User: The target is the bacterial outer membrane lipoprotein Blc.

Target sequence: MKKILQCIRYLALFTLPATLSGCLGYPAGVAPVSDFDINRYLGKWYEIARLDHPFERGLSEVTAEYSLREDDSVKVLNQGYSAADSEWESATGVARFVTGTDQGYLKVSFFGPFYGSYVVFELDHDNYEWAFVSGPNHDYLWLLSRSPHPDEALKARFVSTAKARGFDTTALIFVEHGALAPPSP

Starting minibinder: MTEEERIMARLAREKLLRLMREVQKVFPNPDSYQSLFILLIAAGNIAEEYGVEDPDELAEEVLEELRQ

Predicted starting complex, target first:
């Protein structure tokens, strides 16, 4: 009986073709910031903390860099160091605004038509020195900072805020920065 | 696990694998950071579409096949 109800529920979702995009949206209680200015958000960000995923595990020195493309989409360059492989890794993608350029709600693709949500839900509006970012659900959480070593007050605020918004902060990884020299150009 | 859940998991895995084979034509190394980000997003999307509860497990199964 329970499994028949699951099947019926799936069929109902299947009949909503153009709106069936579980790759977008944001978690309950994690609304995008307003008054977002992409020009102030561009440039390099250090990943200070992340929720742990098997595909990101073991990376240190993690950064994201954002720049505008000619079509006003956002180029995404993610970099990190793998100690296991003794190598620097990089990935490139494209971000686009979902609702408007004044909201911190974007979607990011690294290949083809597959997008994941990128939601700035807390931001240092005065100086753009730090940001709290979510993905499409509570499994995706980042603390970004312009500094690789933000003070402990920021990290504590991030953990407290994330916990209050329904994230599982027990799985947070705090990323190591500055232990290794960047690769020589 | 029910037969229906088993069928949906198989369909999700087949769809994700087919997509990642197309990705390999551009990014041949499935363990590269680029490929892993693609896999993360695609697995999440497909898992939700098919009602699969664990997108990370789905992604790991496909990744292991891509390495062969």
């Amino acid at each position: 009986m329970k499994k028949i109800l699951q099947c019926i529920r799936y069929l109902a979702l299947f009949t909503l073709p153009a709106t069936l995009s579980g790759c977008l949206g944001y978690p309950a209680g994690v609304a995008p910031v307003s008054d977002f200015d992409i020009n102030r958000y561009l440039g390099k960000w250090y990943e200070i903390a992340r929720l742990d995923h098997p595909f990101e595990r073991g990376l240190s020195e993690v950064t994201a860099e954002y720049s505008l493309r000619e079509d006003d989409s956002v180029k995404v360059l993610n970099q990190g160091y793998s100690a296991a492989d003794s190598e620097w890794e990089s990935a490139t993608g494209v971000a686009r605004f979902v609702t408007g350029t004044d909201q911190g709600y974007l979607k990011v693709s690294f290949f083809g038509p597959f997008y994941g949500s990128y939601v700035v839900f807390e931001l240092d509006h005065d100086n753009y020195e730090w940001a709290f970012v979510s993905g499409p659900n509570h499994d995706y959480l980042w603390l970004l900072s312009r500094s690789p070593h933000p003070d402990e007050a920021l990290k504590a605020r991030f953990v407290s805020t994330a916990k209050a918004r329904g994230f599982d902060t027990t799985a947070l990884i705090f990323v190591e920065h500055g232990a290794l020299a960047p690769p020589s150009p | 696990m029910t037969e229906e859940e088993r069928i949906m998991a198989r369909l999700a895995r087949e769809k994700l694998l087919r997509l990642m084979r197309e990705v390999q034509k551009v990014f041949p190394n499935p363990d590269s950071y680029q490929s892993l980000f693609i896999l993360l997003i695609a697995a999440g999307n497909i898992a939700e579409e098919y009602g699969v509860e664990d997108p990370d497990e789905l992604a790991e199964e496909v990744l292991e096949e891509l390495r062969q």

Expert: Every structure and change in binding described here is a prediction, not a measurement.

User: True or false: the binder's Y50N mutant is predicted to bind less tightly than the starting design.

Expert: False; predicted binding is roughly equal. Neither tyrosine nor asparagine at this helix 2 position keeps a steady contact with the target. The starting design remains the running best.

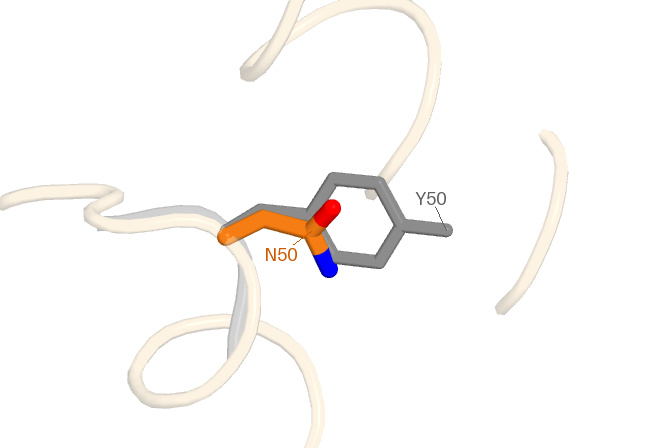
Y50N, with the old binder laid onto the new pose: old side chain gray, new one orange, and no target residue (blue in other close-ups) near enough to draw. Here and below, any dashes link polar atoms that lie close in one sampled model; the discussion ignores those that don't recur across predictions.

User: Compared with the running best, does N45F improve predicted binding?

Expert: No, it declines sharply. The binder's N45, on helix 2, rests against target C23 and hydrogen-bonds to the backbone of target Y115. Phenylalanine's side chain cannot form that bond, which may contribute, but the mutant cannot be placed reliably on the target.

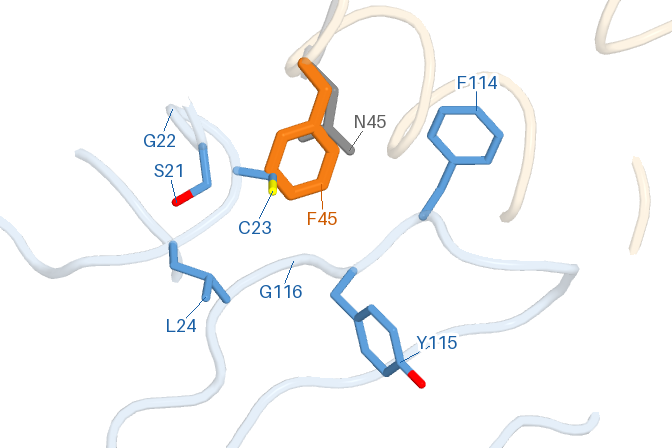
N45F laid onto the earlier design's pose, near target C23, F114 and Y115.

User: Which better describes E60R: a stronger predicted binder than the running best, or a weaker one?

Expert: Neither; it is modelled to bind equivalently. The glutamate on helix 3 touches target P54, while arginine finds no lasting partner. That contact seems dispensable, and the mutation is not kept.

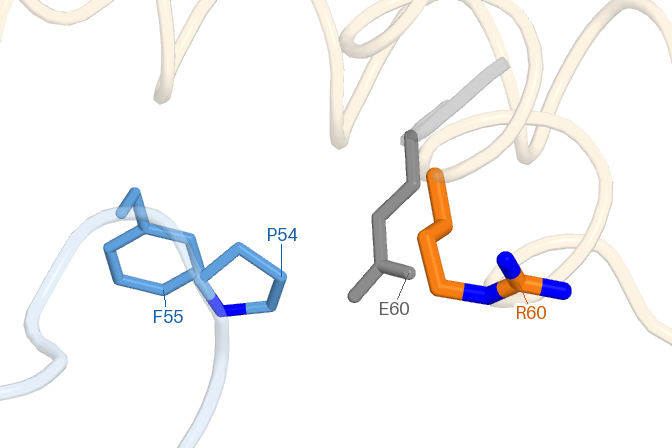
E60R beside target P54 and F55.

User: True or false: Y33G is expected to bind less tightly than the running best.

Expert: True, much less tightly in the prediction. The binder's Y33, on helix 2, lies against target L59, N78, Q79, E89, S90 and A91, with a backbone hydrogen bond to E89. Glycine gives no dependable binding pose, probably because it has no side chain to cover this patch.

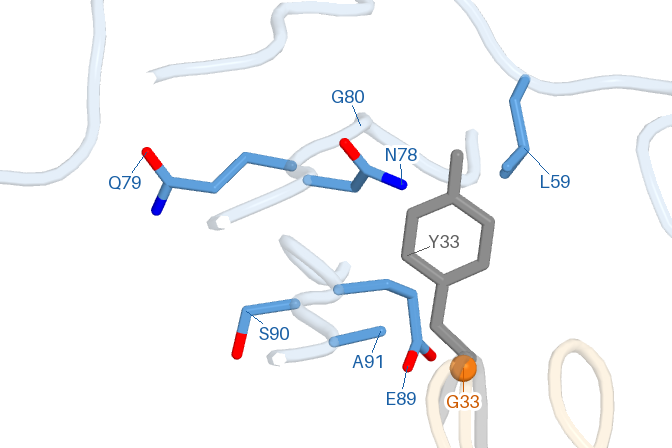
Y33G laid onto the earlier design's pose, with target L59, N78, E89 and A91.

User: Does Y33V improve computed binding over the running best?

Expert: No, it falls steeply, and the binder's placement is again uncertain. Valine is hydrophobic, but it is probably too short to span the target strands that tyrosine covers, and its branching near the backbone suits a helix poorly.

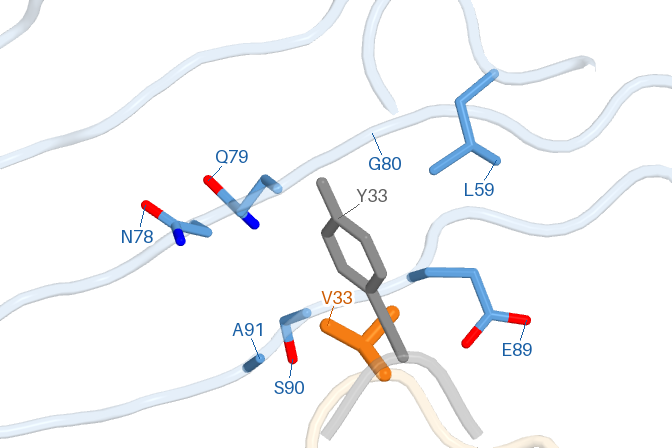
Y33V laid onto the earlier design's pose, with target N78, Q79, E89 and S90.

User: Is L40Y predicted to be a stronger binder than the running best, or a weaker one?

Expert: A far stronger one, as modelled. On helix 2, leucine contacts target F55 and Y140, whereas tyrosine contacts target P54 and F55. The pose shifts, bringing binder L19 against target F111 and binder I46 against target F114. A flat ring plausibly suits the proline and phenylalanine of this loop, and the shift may help too. L40Y is carried forward.

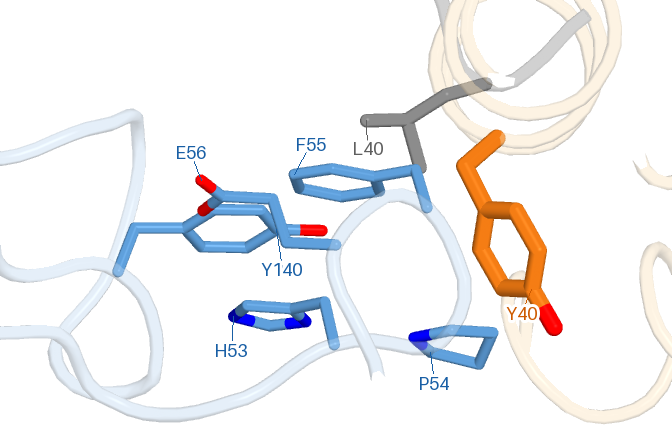
L40Y among target P54, F55 and Y140.

User: True or false: E48H has weaker predicted binding than the new running best.

Expert: False; the two come out about level. The glutamate on helix 2 only grazes target G22. Histidine sits more fully against it, to no evident benefit, so the binder keeps E48.

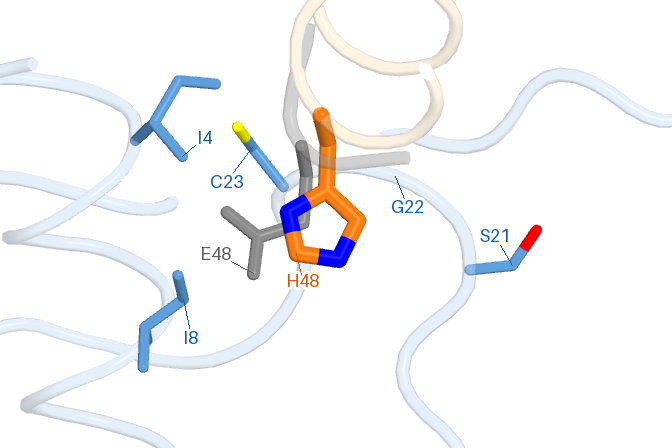
E48H near target S21, G22 and C23.

User: Against the running best, does Y40I improve modelled binding?

Expert: No, it declines. Isoleucine still meets target P54 and F55, while binder L36 gains target P54 and binder N45 gains target G22. The contacts alone do not explain the loss, but with leucine also trailing tyrosine, this site appears to prefer the ring to an aliphatic chain.

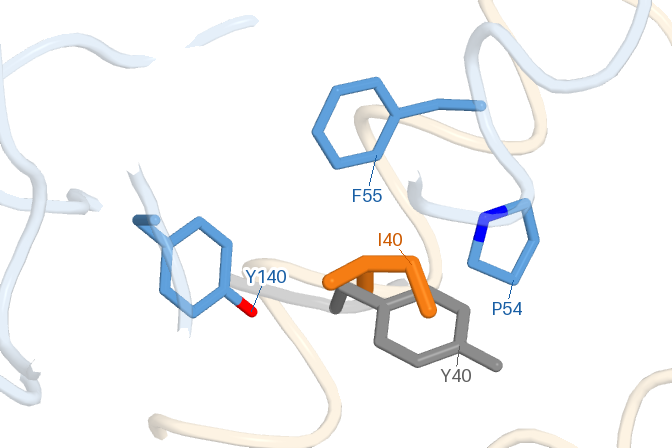
Y40I with target P54, F55 and Y140.

User: Which describes Q34R in the predictions: stronger than the running best, or weaker?

Expert: Much weaker in predicted binding. The binder's Q34, on helix 2, touches target A91 and hydrogen-bonds to the backbone of target T92 and F110. Arginine keeps only the A91 contact. Binder Y33 also loses target E56 and A91, and binder F37 loses target N78. Glutamine's amide can both donate and accept hydrogen bonds, so the longer arginine, a donor only, is likely a poor match.

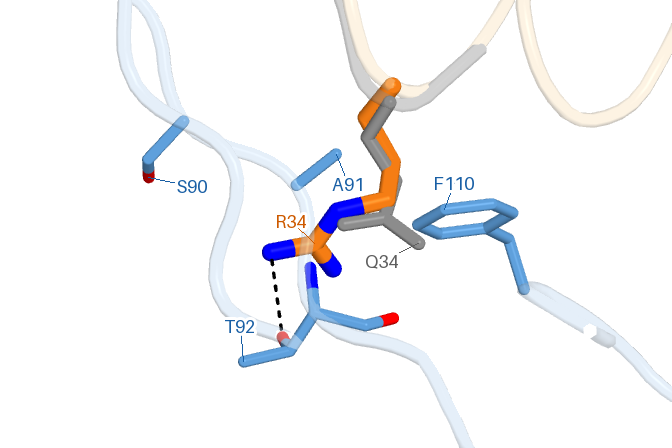
Q34R beside target A91, T92 and F110.

User: True or false: F37L is computed to bind less tightly than the running best.

Expert: False; it is predicted to bind more tightly. Phenylalanine on helix 2 reaches target F55, N78, A91 and F110, while leucine touches just F55 and F110. The smaller side chain may fit more comfortably between those rings, though the contacts do not establish why. F37L joins L40Y in the running best.

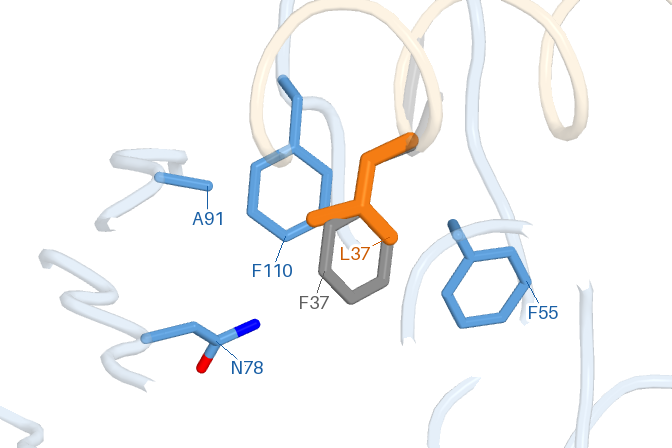
F37L among target F55, N78, A91 and F110.

User: Does L37A improve predicted binding over that running best?

Expert: No, it drops a long way. Alanine retains target F110 but no longer reaches target F55. Its methyl group probably leaves a gap in the hydrophobic space that leucine fills.

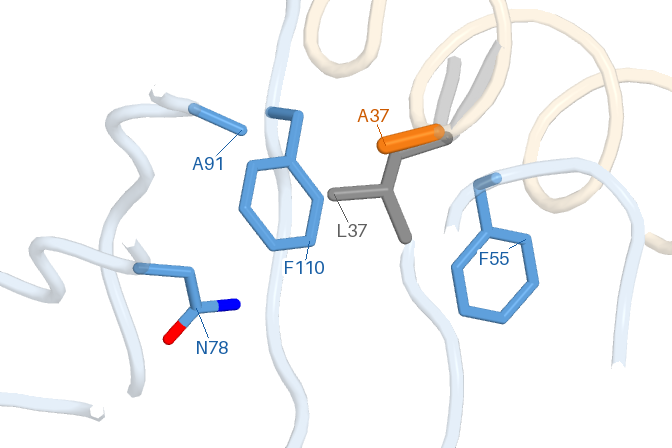
L37A with target F55, N78, A91 and F110.

User: Is L19F expected to bind more strongly than the running best, or more weakly?

Expert: More strongly, by prediction. Leucine on helix 1 meets target F111 and F114; phenylalanine keeps both and adds target P113. Binder V26 and F27 also settle against target F111. The broader side chain seems to complement this ring-rich loop. L19F is kept, alongside F37L and L40Y.

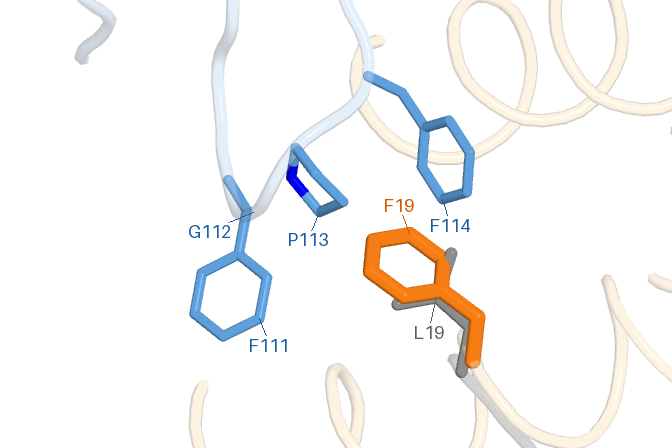
L19F beside target F111, P113 and F114.

User: True or false: on this running best, N45F is predicted to loosen binding.

Expert: True, it is modelled to bind less tightly. Here the binder's asparagine touches target F114 and hydrogen-bonds to the backbone of target Y115. Phenylalanine contacts target G22 and F114 without that bond. Since the mutation loses in both backgrounds, the polar link appears more useful than added bulk.

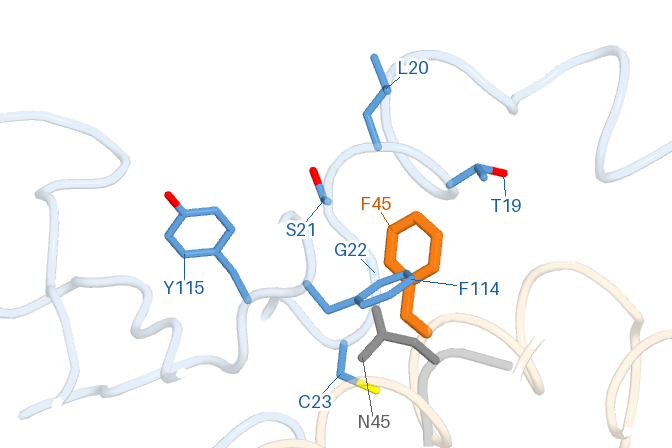
N45F near target G22, F114 and Y115.

User: Compared with the running best, does I41S improve computed binding?

Expert: No, it declines. The binder's I41, on helix 2, nestles against target F110, F114 and Y115. Serine merely brushes target C23, F114, Y115 and G116. A small polar group presumably leaves this aromatic cluster poorly covered.

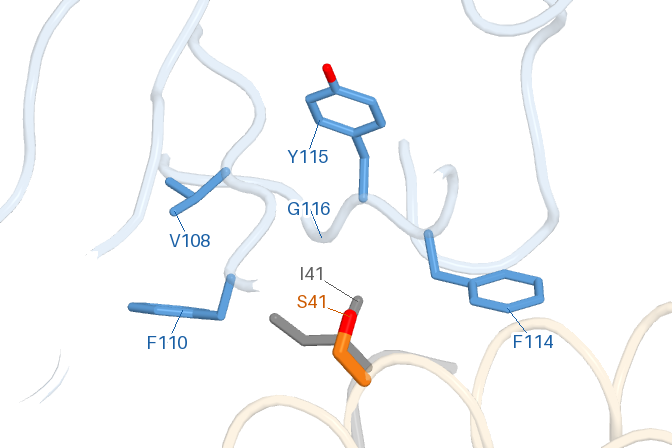
I41S among target F110, F114, Y115 and G116.

User: Which better describes I38L: stronger or weaker predicted binding than the running best?

Expert: Far weaker predicted binding. Both side chains, on helix 2, contact target F110 and F111, so the contacts leave the drop unexplained. The two are isomers, and the position of isoleucine's branch may matter to the fit.

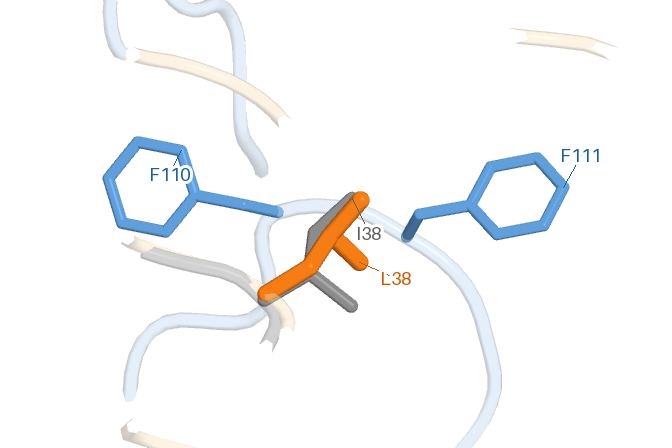
I38L beside target F110 and F111.

User: True or false: Y33M is modelled to bind less tightly than the running best.

Expert: False; predicted binding is about equal. Methionine gives up tyrosine's contacts with target F55, E56 and L59, but keeps target N78, Q79, E89, S90 and A91 and the backbone hydrogen bond. Taken with glycine and valine, this suggests that reaching the strands matters more than having a ring. The running best keeps Y33.

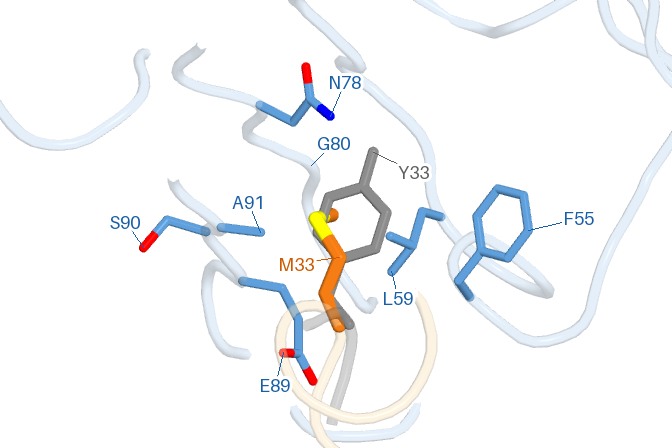
Y33M with target F55, L59, N78, E89 and A91.

User: Does A42L improve expected binding over the running best?

Expert: No, it falls markedly. Alanine and leucine at this helix 2 position both touch target F114, but in the mutant, binder N45 and I46 lose F114 and binder F19 loses target F111. Binder D56 also comes close to target D139, another negative charge. The extra bulk probably pushes the neighbouring side chains off the loop.

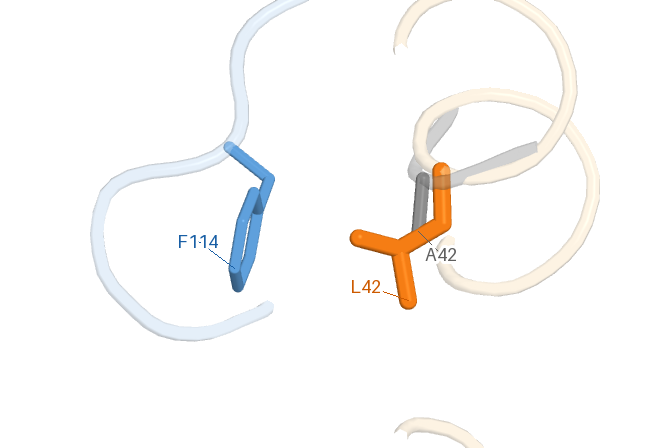
A42L beside target F114.

User: Is L37G a stronger or a weaker predicted binder than the running best?

Expert: A weaker one, as computed. Glycine makes only glancing contact with target F55 and F110, where leucine sits firmly, again suggesting an unfilled space. The loss is milder than alanine's, which the contacts do not explain, although that comparison uses an earlier running best.

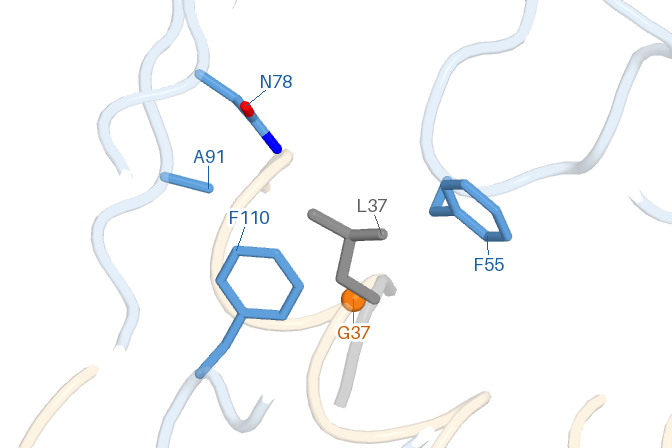
L37G with target F55, N78, A91 and F110.

User: Which design is best overall?

Expert: The one carrying L19F, F37L and L40Y. It is predicted to bind far better than the start, with a confidently modelled interface.

Final sequence: MTEEERIMARLAREKLLRFMREVQKVFPNPDSYQSLLILYIAAGNIAEEYGVEDPDELAEEVLEELRQ

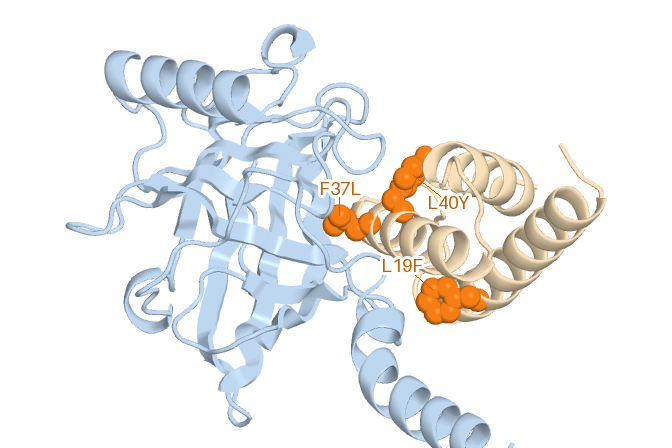
The final complex, with the target pale blue, the binder pale orange and the side chains changed by L19F, F37L and L40Y as orange spheres.

User: What does this target want from a binder?

Expert: The predictions favor closely fitted hydrophobic side chains against the target loops at P54 and F55 and from F110 to Y115, supplied mostly by helix 2. On the binder, that means aromatic rings at 19 and 40, a medium-sized leucine at 37, isoleucine at 38 and 41, and a small alanine at 42. Position 33 needs enough length to cover the target strands, as tyrosine or methionine provides. The amides of binder Q34 and N45 add hydrogen bonds to the target backbone, while positions 48, 50 and 60 tolerate the mutations tried.

The predictions argue against short side chains at binder positions 33, 37 and 41, extra bulk at 42, and trading either amide for a large residue that loses its hydrogen bonding. Even a conservative swap such as I38L can be costly, and touching more of the target does not by itself improve predicted binding.